A glutamate on a loop near the N-terminus was the most distinctive residue of this site, lying where the antibody's heavy and light chains met. The target was a DUF861 domain-containing protein from the Terrabacteria group, and the binder was an antibody Fv.

Target sequence: MEAVFSNVDRLFGQLEPDPDRPEDIDVGDPEMFVGSLTEGAIESGVWTCSVGGWPETDYAVNEVMVMVAGRLRITNEDGSVHELSAGDMFFLPKGWAGRWDVLEDMKKIYFIVE

Starting Fv: VH: QVQLQESGAELVRPGASVKLSCKASGYFFLIHFLNWVKQRPGQGLEWIGNIQPHKDRTNYNQKFKDKATLTVDKSSNTAYIQLSSPTSEDSAVYYCTRLRGPFDYWGQGTTLTVSA VL: DIQLTQSPALMSASPGEKVTMTCSASSSVYSVYWYQQKPRSSPKPWIYLTSNLQSGVPARFSGSGSGTSYSLTISSMEAEDAATYYCQQDSYYPFTFGGGTKLELK

Predicted complex (target, then binder):
């Protein structure tokens, strides 16, 4: 087991299409890409998404995210709304329901924990 | 340590449905697509399809759409491929694999032999 | 479907020779992957996302390319490099593999 080192510029230069693109996209036609750093007990990497939106009904994981670029609106099930931009962090718990609306092409760093 | 542990070799008669398994460990099984790849003796590799366990999302190579059925058992972290009405053309090694970035893990393969 | 055509289908090289094999896609892809396979063994992931070496792959290997044209290069052939090499794309469904390049020790 060895330490892994990289940086966000390198990871954003190594993107591939996100195979887990939502099937129920209802705003725009966003393109999604992922650049993975680690898997195992913690999964991490970078992700990009162009303008678009979709509902989430049963979030699969506990995910902490850091916005690197762009603008994102998160709408909770209760209707509360949060807009996020570079430097903002957010957490979506497993089972979360709500909406993602990407308002400007975005980039994030993500961490998935059990 | 990530492992994709495939079931043992199978010998079947033509037409006898067969189900091969792949038990995953060491990564978050639910959120990642698991792929199946076929290789006939002395031939190249063919992608059959994949499945994402959380939503049971499947994608099939059209060539295999009527031959293969992909399923998962979430409680045991096990993926399955069922082959309907096997013929000698289905005799091959079947691999389960991640096919993803630096985390491209492969099972050891399951040899299926369909007797004439 | 995106067809990957590997050239040459068969080649040989002496120890120390530079080896280059190609993978041509029928339409543009984001990247390709390379696999090494020896007889009676499963394919081993070798190069991911066009140019990144998998852990344990010797530094004499490199990958390059973009769009429809990709290559794998061995800077100096070694006996253990004799194998069949496959390229693969996961940009668009269905995922596809090239037909392979068999590299033999001369």
């Amino acid at each position: 087991m060895e330490a892994v080192f990289s940086n966000v510029d390198r990871l954003f230069g190594q993107l591939e299409p996100d195979p887990d693109r939502p099937e129920d996209i209802d705003v725009g036609d966003p393109e999604m890409f992922v650049g993975s750093l680690t898997e195992g007990a913690i999964e991490s990497g970078v992700w990009t998404c162009s303008v678009g939106g979709w509902p989430e009904t049963d979030y699969a994981v506990n995910e902490v995210m850091v916005m690197v670029a762009g603008r994102l609106r998160i709408t909770n099930e209760d209707g509360s709304v949060h807009e996020l931009s570079a430097g903002d962090m957010f957490f979506l718990p497993k089972g979360w329901a709500g909406r993602w609306d990407v308002l400007e092409d975005m980039k994030k760093i993500y961490f998935i924990v059990e | 340590q990530v492992q994709l542990q495939e079931s043992g070799a199978e010998l079947v008669r033509p037409g006898a449905s067969v189900k091969l398994s792949c038990k995953a460990s060491g990564y978050f099984f639910l959120i990642h697509f698991l792929n199946w790849v076929k290789q006939r003796p002395g031939q190249g590799l063919e992608w059959i399809g994949n499945i994402q366990p959380h939503k049971d999302r499947t994608n099939y190579n059209q060539k295999f759409k009527d031959k293969a059925t992909l399923t998962v058992d979430k409680s045991s972290n096990t993926a399955y491929i069922q082959l309907s009405s096997p013929t000698s053309e289905d005799s091959a090694v079947y691999y389960c694999t991640r096919l993803r970035g630096p985390f491209d893990y492969w099972g050891q393969g399951t040899t299926l032999t369909v007797s004439a | 479907d995106i067809q990957l055509t590997q050239s040459p289908a068969l080649m040989s090289a002496s120890p120390g020779e530079k080896v280059t094999m190609t993978c041509s896609a029928s339409s543009s892809v984001y990247s390709v992957y390379w696999y090494q396979q020896k007889p009676r063994s499963s394919p081993k992931p070798w190069i991911y996302l066009t140019s990144n070496l998998q852990s344990g792959v010797p530094a004499r290997f490199s990958g390059s390319g973009s769009g429809t044209s990709y290559s794998l290069t061995i800077s100096s052939m070694e006996a253990e490099d004799a194998a069949t090499y496959y390229c693969q794309q996961d940009s668009y469904y269905p995922f596809t593999f090239g037909g392979g390049t068999k590299l033999e020790l001369k």

All structures and binding effects here were computed with a model, and none was measured. Binder residues carry the prefix H: or L: for the heavy or light chain, and target residues carry none. Numbering runs sequentially along each chain rather than following an antibody scheme.

That glutamate, E16, belonged to a strongly acidic surface that also included D20, E23, E39, D58 and E114 in loops and E43 on a strand. Among them lay nonpolar residues such as P19, V34, V61 and I112. Each variant was made from the best design so far, the template, and compared with it.

## Variant 1: H:H32R

H:H32, in CDR-H1, lay against E43 and hydrogen-bonded to it. Relative to the template, H:H32R probably bound worse. The model could not place the complex reliably, so the arginine's contacts were unknown. A positive charge looks attractive beside a glutamate, but the long side chain may have been unable to reproduce the close fit of the imidazole.

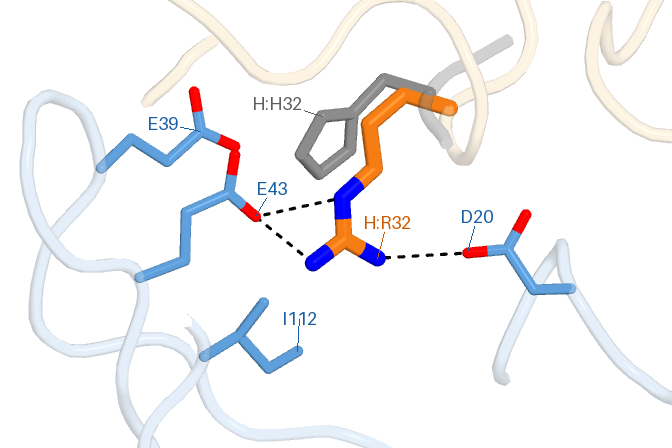
H:H32R near D20, E39, E43 and I112, with the old side chain in gray, the new one in orange and target residues in blue. Only one of the repeated predictions is pictured each time, with dashes for its possible hydrogen bonds; the description keeps to bonds found in a majority of the models.

## Variant 2: H:H32Y

H:H32Y exchanged the same histidine, the partner of E43, for a larger ring. The complex with this variant was predicted to be much less tight than the template's. Again no dependable binding geometry emerged. Tyrosine can donate a hydrogen bond, but from farther out, and the two results together suggested that this position needed a compact donor.

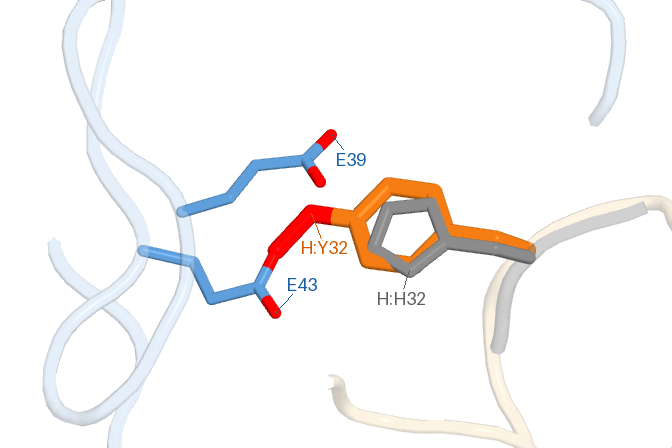
H:H32Y with E39 and E43 of the target.

## Variant 3: H:R100G

H:R100G removed a CDR-H3 side chain that only grazed E16 and V34. Predicted affinity after the mutation stood below that of the template, and the binding mode became uncertain. Even a loosely held arginine may have helped by offsetting the acidic surface, and glycine could also have made the loop more mobile.

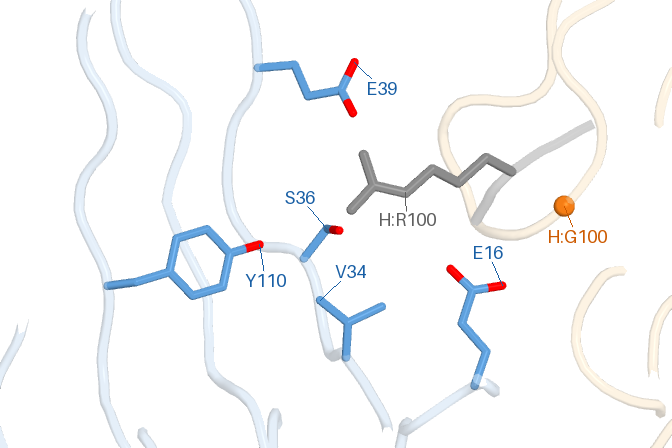
H:R100G among E16, V34, S36, E39 and Y110.

## Variant 4: H:R57T

H:R57, in CDR-H2, formed salt bridges with D20 and E23, rested against E23 and hydrogen-bonded to the backbone of R21. Upon H:R57T, the modelled complex formed less readily. Threonine still touched E23 and made a hydrogen bond to it, but the salt bridges and the backbone bond were gone. A short, neutral side chain apparently could not stand in for a guanidinium spanning this acidic loop.

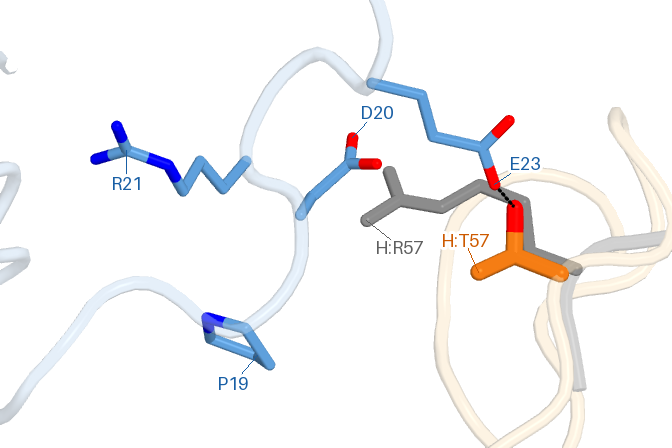
H:R57T beside P19, D20, R21 and E23.

## Variant 5: L:N52E

L:N52, in CDR-L2, hydrogen-bonded to Q14. When L:N52E was made, predicted binding stayed about where it was. The glutamate kept a hydrogen bond to Q14, leaned against it and added a salt bridge to R10. That new ion pair may have only repaid the cost of desolvating a charge and bringing it to an acidic protein. The template kept its asparagine.

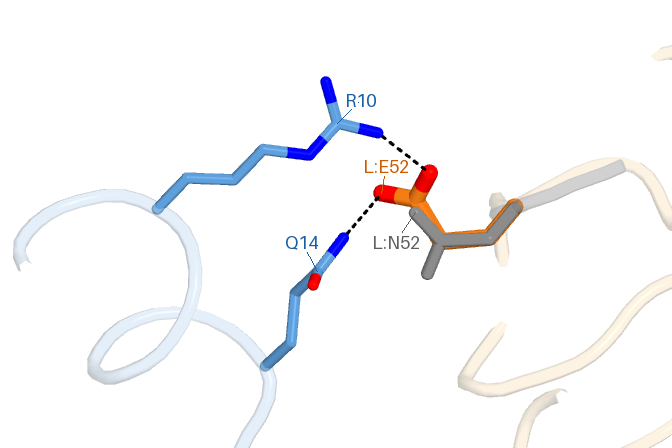
L:N52E with R10 and Q14.

## Variant 6: L:Y33E

L:Y33, in CDR-L1, hydrogen-bonded to E16. With L:Y33E, the predicted interaction suffered badly, and the model found no convincing arrangement of the complex. The mutation removed both a donor and an aromatic ring. It probably also added repulsion, since L:D90 already held a negative charge close to E16.

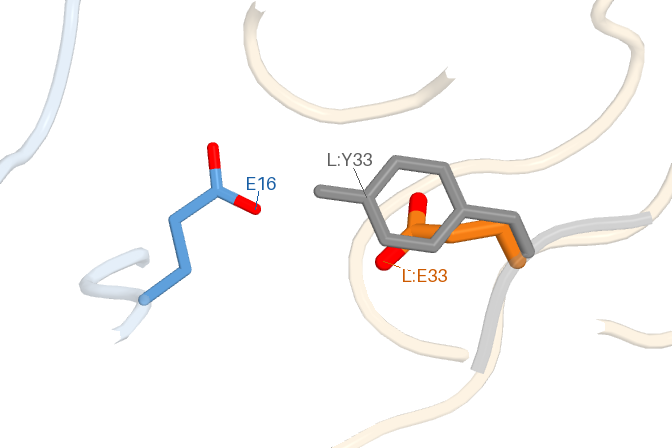
L:Y33E near E16, with the variant superposed on the template's pose.

## Variant 7: H:P102S

H:P102, in CDR-H3, made only glancing contact with S36. Relative to the template, H:P102S probably bound far worse. The complex was too uncertain to interpret, and so slight a contact did not explain the loss. I suspect that the proline shaped the loop, positioning the backbone of H:G101 at E16 and the ring of H:F103 along S36 to E39.

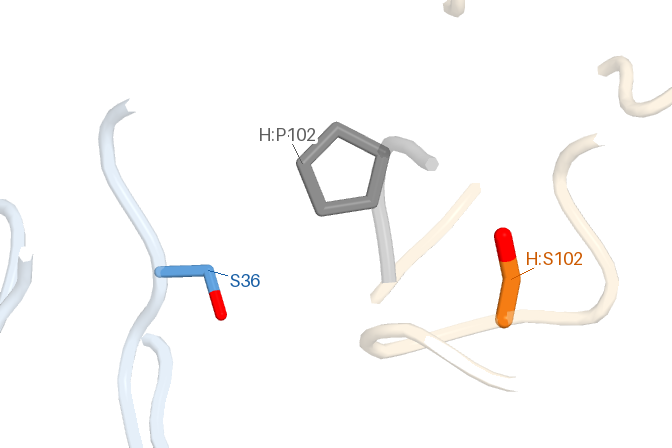
H:P102S near S36, with the variant overlaid on the template's pose.

## Variant 8: H:R100L

H:R100L put a branched hydrocarbon in place of the arginine that brushed E16 and V34. The modelled complex was much less tight than the template's, with no reliable placement of the Fv. Since glycine had also lost ground, the polar, positive tip was the likely asset. Leucine may have fared especially poorly by shielding nearby polar groups from water without offering them a partner.

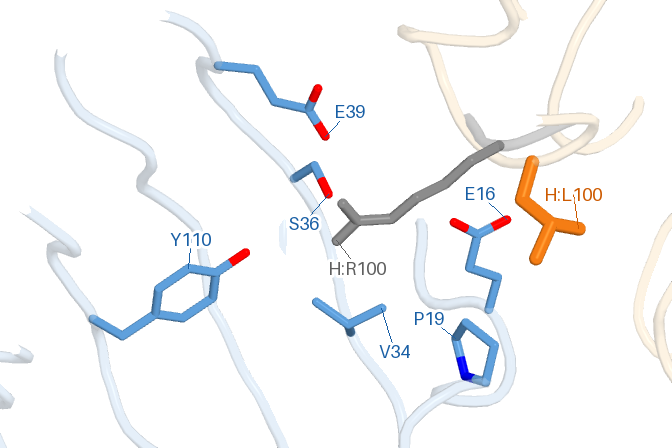
H:R100L among E16, P19, V34, S36, E39 and Y110.

## Variant 9: H:R98L

H:R98, at the base of CDR-H3, formed a salt bridge with E39. Computed affinity after H:R98L stood far below that of the template. The model gave no trustworthy structure, but leucine could not have kept the ion pair. An arginine here often supports the CDR-H3 stem as well, so the loop's shape may also have been affected.

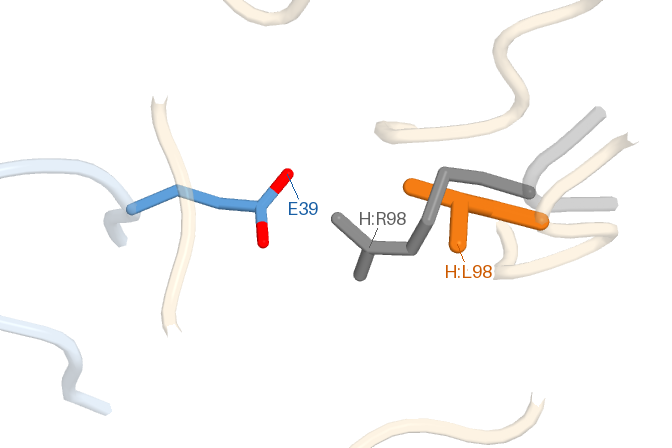
H:R98L with E39 of the target.

## Variant 10: L:F95Y

L:F95, in CDR-L3, had no consistent contact with the target. Upon L:F95Y, the complex was predicted to form more readily, and this variant became the template. The tyrosine just reached P19, which hardly accounted for the gain. Its hydroxyl may have suited a polar environment while the ring preserved the packing within the Fv.

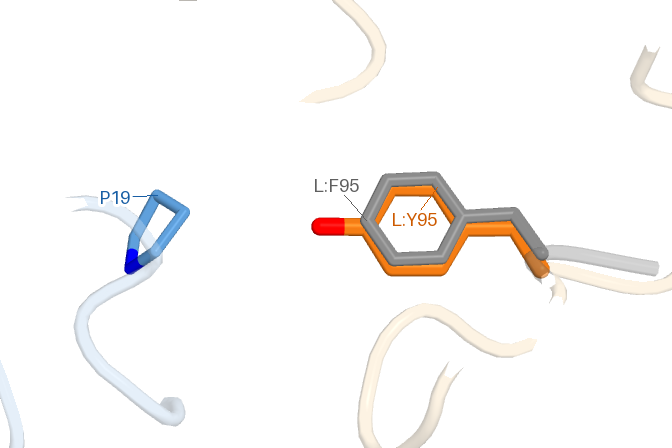
L:F95Y beside P19.

## Variant 11: H:D104N

H:D104N neutralized an aspartate late in CDR-H3 that made no lasting contact with the target. Predicted binding went up, and the mutation joined L:F95Y in the template.

The asparagine did not engage the target either, but H:R100 changed partners. In the previous template it had lain against E16, formed a salt bridge with it and hydrogen-bonded to the backbone of P17. It now gave those up to rest on V34 and hydrogen-bond to S36 and Y110. The gain could have come from this rearrangement, from carrying less negative charge toward an acidic surface, or from both.

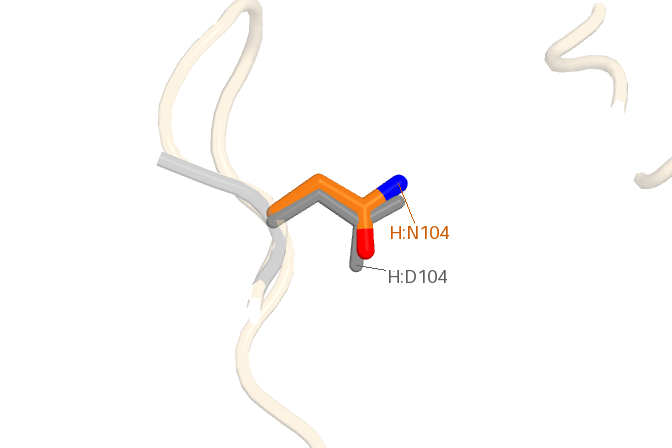
H:D104N, with no target residue near enough to be drawn.

## Variant 12: L:Y33N

L:Y33N replaced the tyrosine bonded to E16 with a small, neutral donor. The modelled interaction suffered severely. Asparagine made no persistent contact with the target, and elsewhere H:H32 lost its packing against E43 and H:F103 its packing against L37. Charge repulsion therefore could not be the whole story at this position. Both replacements lacked tyrosine's reach and ring, which probably served to meet E16 and help seat the Fv.

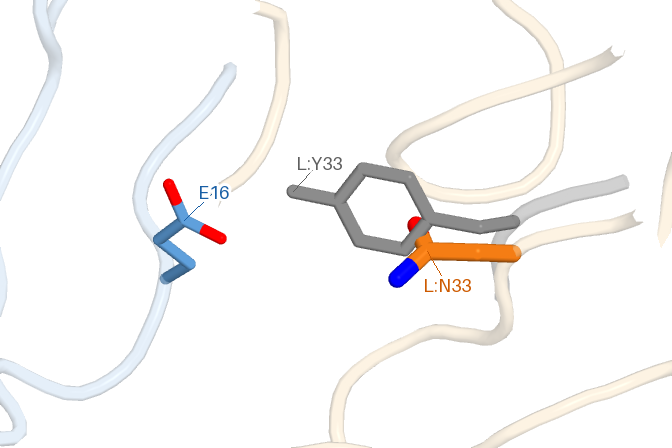
L:Y33N with E16 of the target.

## Variant 13: H:Y105F

H:Y105, at the end of CDR-H3, lightly touched E39. Relative to the template, H:Y105F probably bound about the same. Phenylalanine no longer held even that contact, which suggested that the hydroxyl contributed little. The tyrosine was retained.

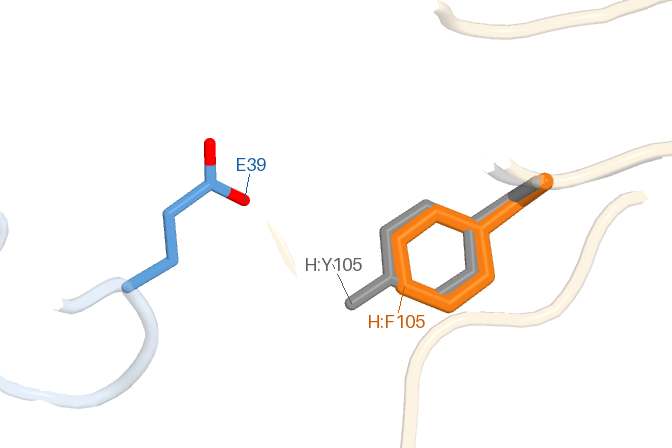
H:Y105F near E39.

## Variant 14: H:F28D

H:F28, in CDR-H1, nestled against E43, I112, V113 and E114. The complex with the H:F28D variant was predicted to be far less tight than the template's, and its geometry was left unresolved. Aspartate would have offered little cover to the nonpolar part of this patch while placing a negative charge near E43 and E114.

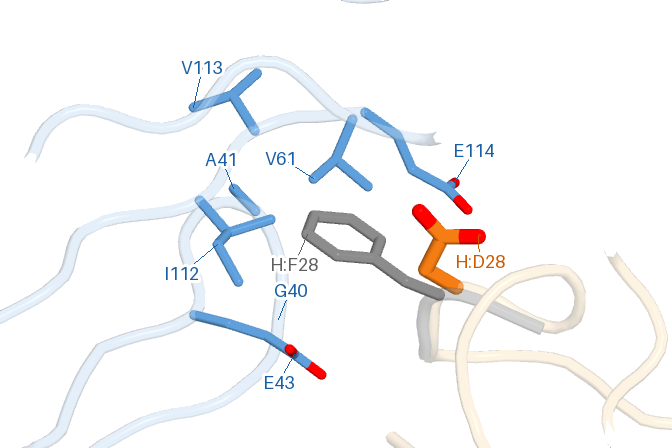
H:F28D superposed on the template's pose, near G40, A41, E43, V61, I112, V113 and E114.

## Variant 15: H:F28L

H:F28L replaced the same ring, which covered E43 and I112 to E114, with an aliphatic side chain. Predicted affinity stood roughly level with that of the template, which remained unchanged. Leucine stayed against E43 and E114 but no longer reached I112 or V113. Taken with the aspartate, this suggested that an uncharged, hydrophobic side chain mattered more than aromaticity.

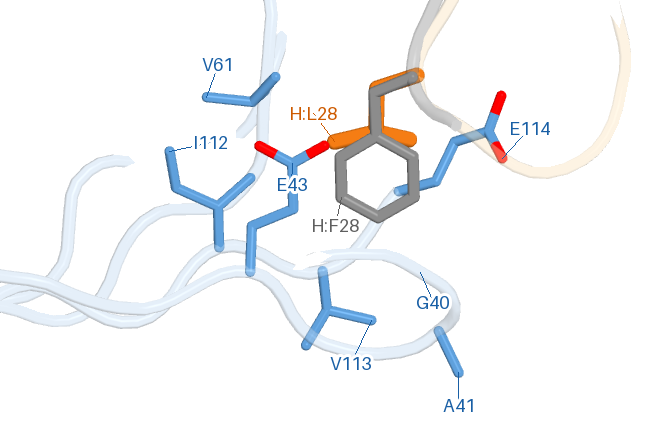
H:F28L among G40, A41, E43, V61, I112, V113 and E114.

## Variant 16: H:G101L

H:G101, in CDR-H3, hydrogen-bonded to E16 through its backbone. Upon H:G101L, the modelled complex formed much less readily. Yet leucine kept that bond, added a backbone bond to S36 and pressed against E16, while H:Y105 gained a hydrogen bond to E39. The only contact lost was that of L:L49 with E16, so the contacts explained the drop poorly. The new side chain may have crowded E16 or strained a turn that suited glycine.

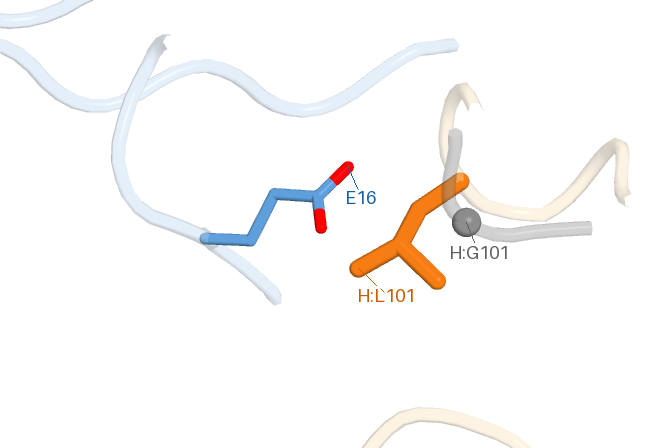
H:G101L beside E16.

## Variant 17: H:F29V

H:F29, in CDR-H1, only skimmed E114. When H:F29V was made, predicted binding went down. Valine had no regular contact with the target, H:H32 lost its packing against E43, and H:R100 gained a salt bridge to that glutamate. The phenylalanine may have braced CDR-H1, so that shrinking it unsettled H:H32 in a way the new ion pair did not make up for.

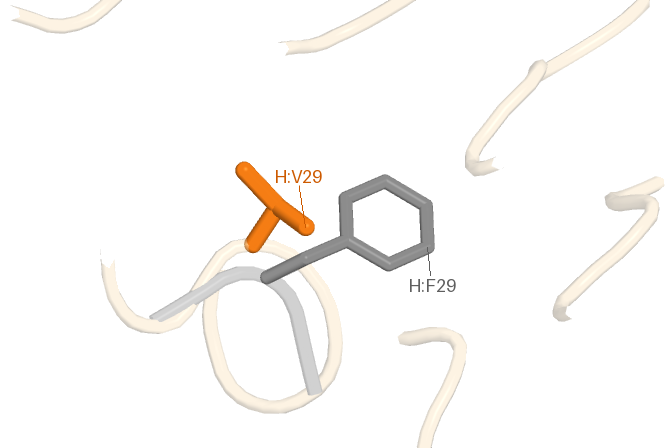
H:F29V, with no target residue close enough to show.

## Variant 18: H:L30H

H:L30, also in CDR-H1, did not stably engage the target. The predicted interaction was essentially unaffected by H:L30H. Histidine hydrogen-bonded to the backbone of A60 and to E114, against which it also rested. These bonds may simply have replaced ones to water, and the mutation was not carried forward.

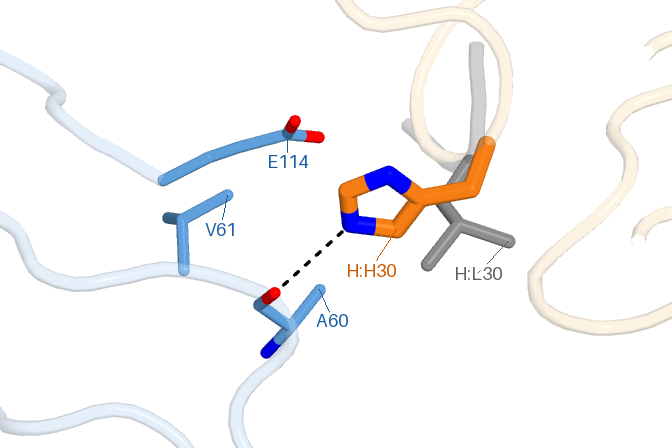
H:L30H with A60, V61 and E114.

## The best design

The best design carried L:F95Y and H:D104N. It was predicted to bind far better than the starting Fv, with a confidently modelled interface, although neither new side chain made substantial contact with the target.

Final Fv: VH: QVQLQESGAELVRPGASVKLSCKASGYFFLIHFLNWVKQRPGQGLEWIGNIQPHKDRTNYNQKFKDKATLTVDKSSNTAYIQLSSPTSEDSAVYYCTRLRGPFNYWGQGTTLTVSA VL: DIQLTQSPALMSASPGEKVTMTCSASSSVYSVYWYQQKPRSSPKPWIYLTSNLQSGVPARFSGSGSGTSYSLTISSMEAEDAATYYCQQDSYYPYTFGGGTKLELK

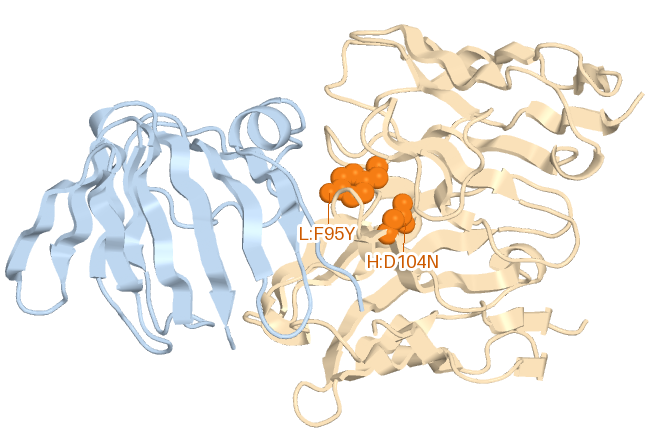
The whole final complex, with the target in pale blue, the binder in pale orange and the side chains that differ from the start as orange spheres.

## What the target wanted

The predictions favored a binder that met the target's carboxylates with well-placed donors and positive charges. E16 called for the long aromatic donor L:Y33 and the backbone of H:G101, and E43 for the compact H:H32. Arginine was preferred at H:R57 for D20 and E23, at H:R98 for E39, and at H:R100, which ended up by V34, S36 and Y110.

The patch around I112 favored a hydrophobic residue at H:F28, with leucine serving about as well as phenylalanine. H:P102 and H:F29 were worth keeping, probably for loop shape. H:F103 along S36 to E39, H:Q52 at D20 and L:Y30 against P17 and F33 also contributed contacts, but were never varied.

The gains came from conservative mutations beside the main contacts, a tyrosine at L:Y95 and a neutral amide at H:N104. Extra polar contacts from L:N52E or H:L30H brought no clear predicted benefit. The predictions argued against acidic side chains facing the target's glutamates, larger residues at H:H32 or H:G101, and stripping the charge from the interface arginines.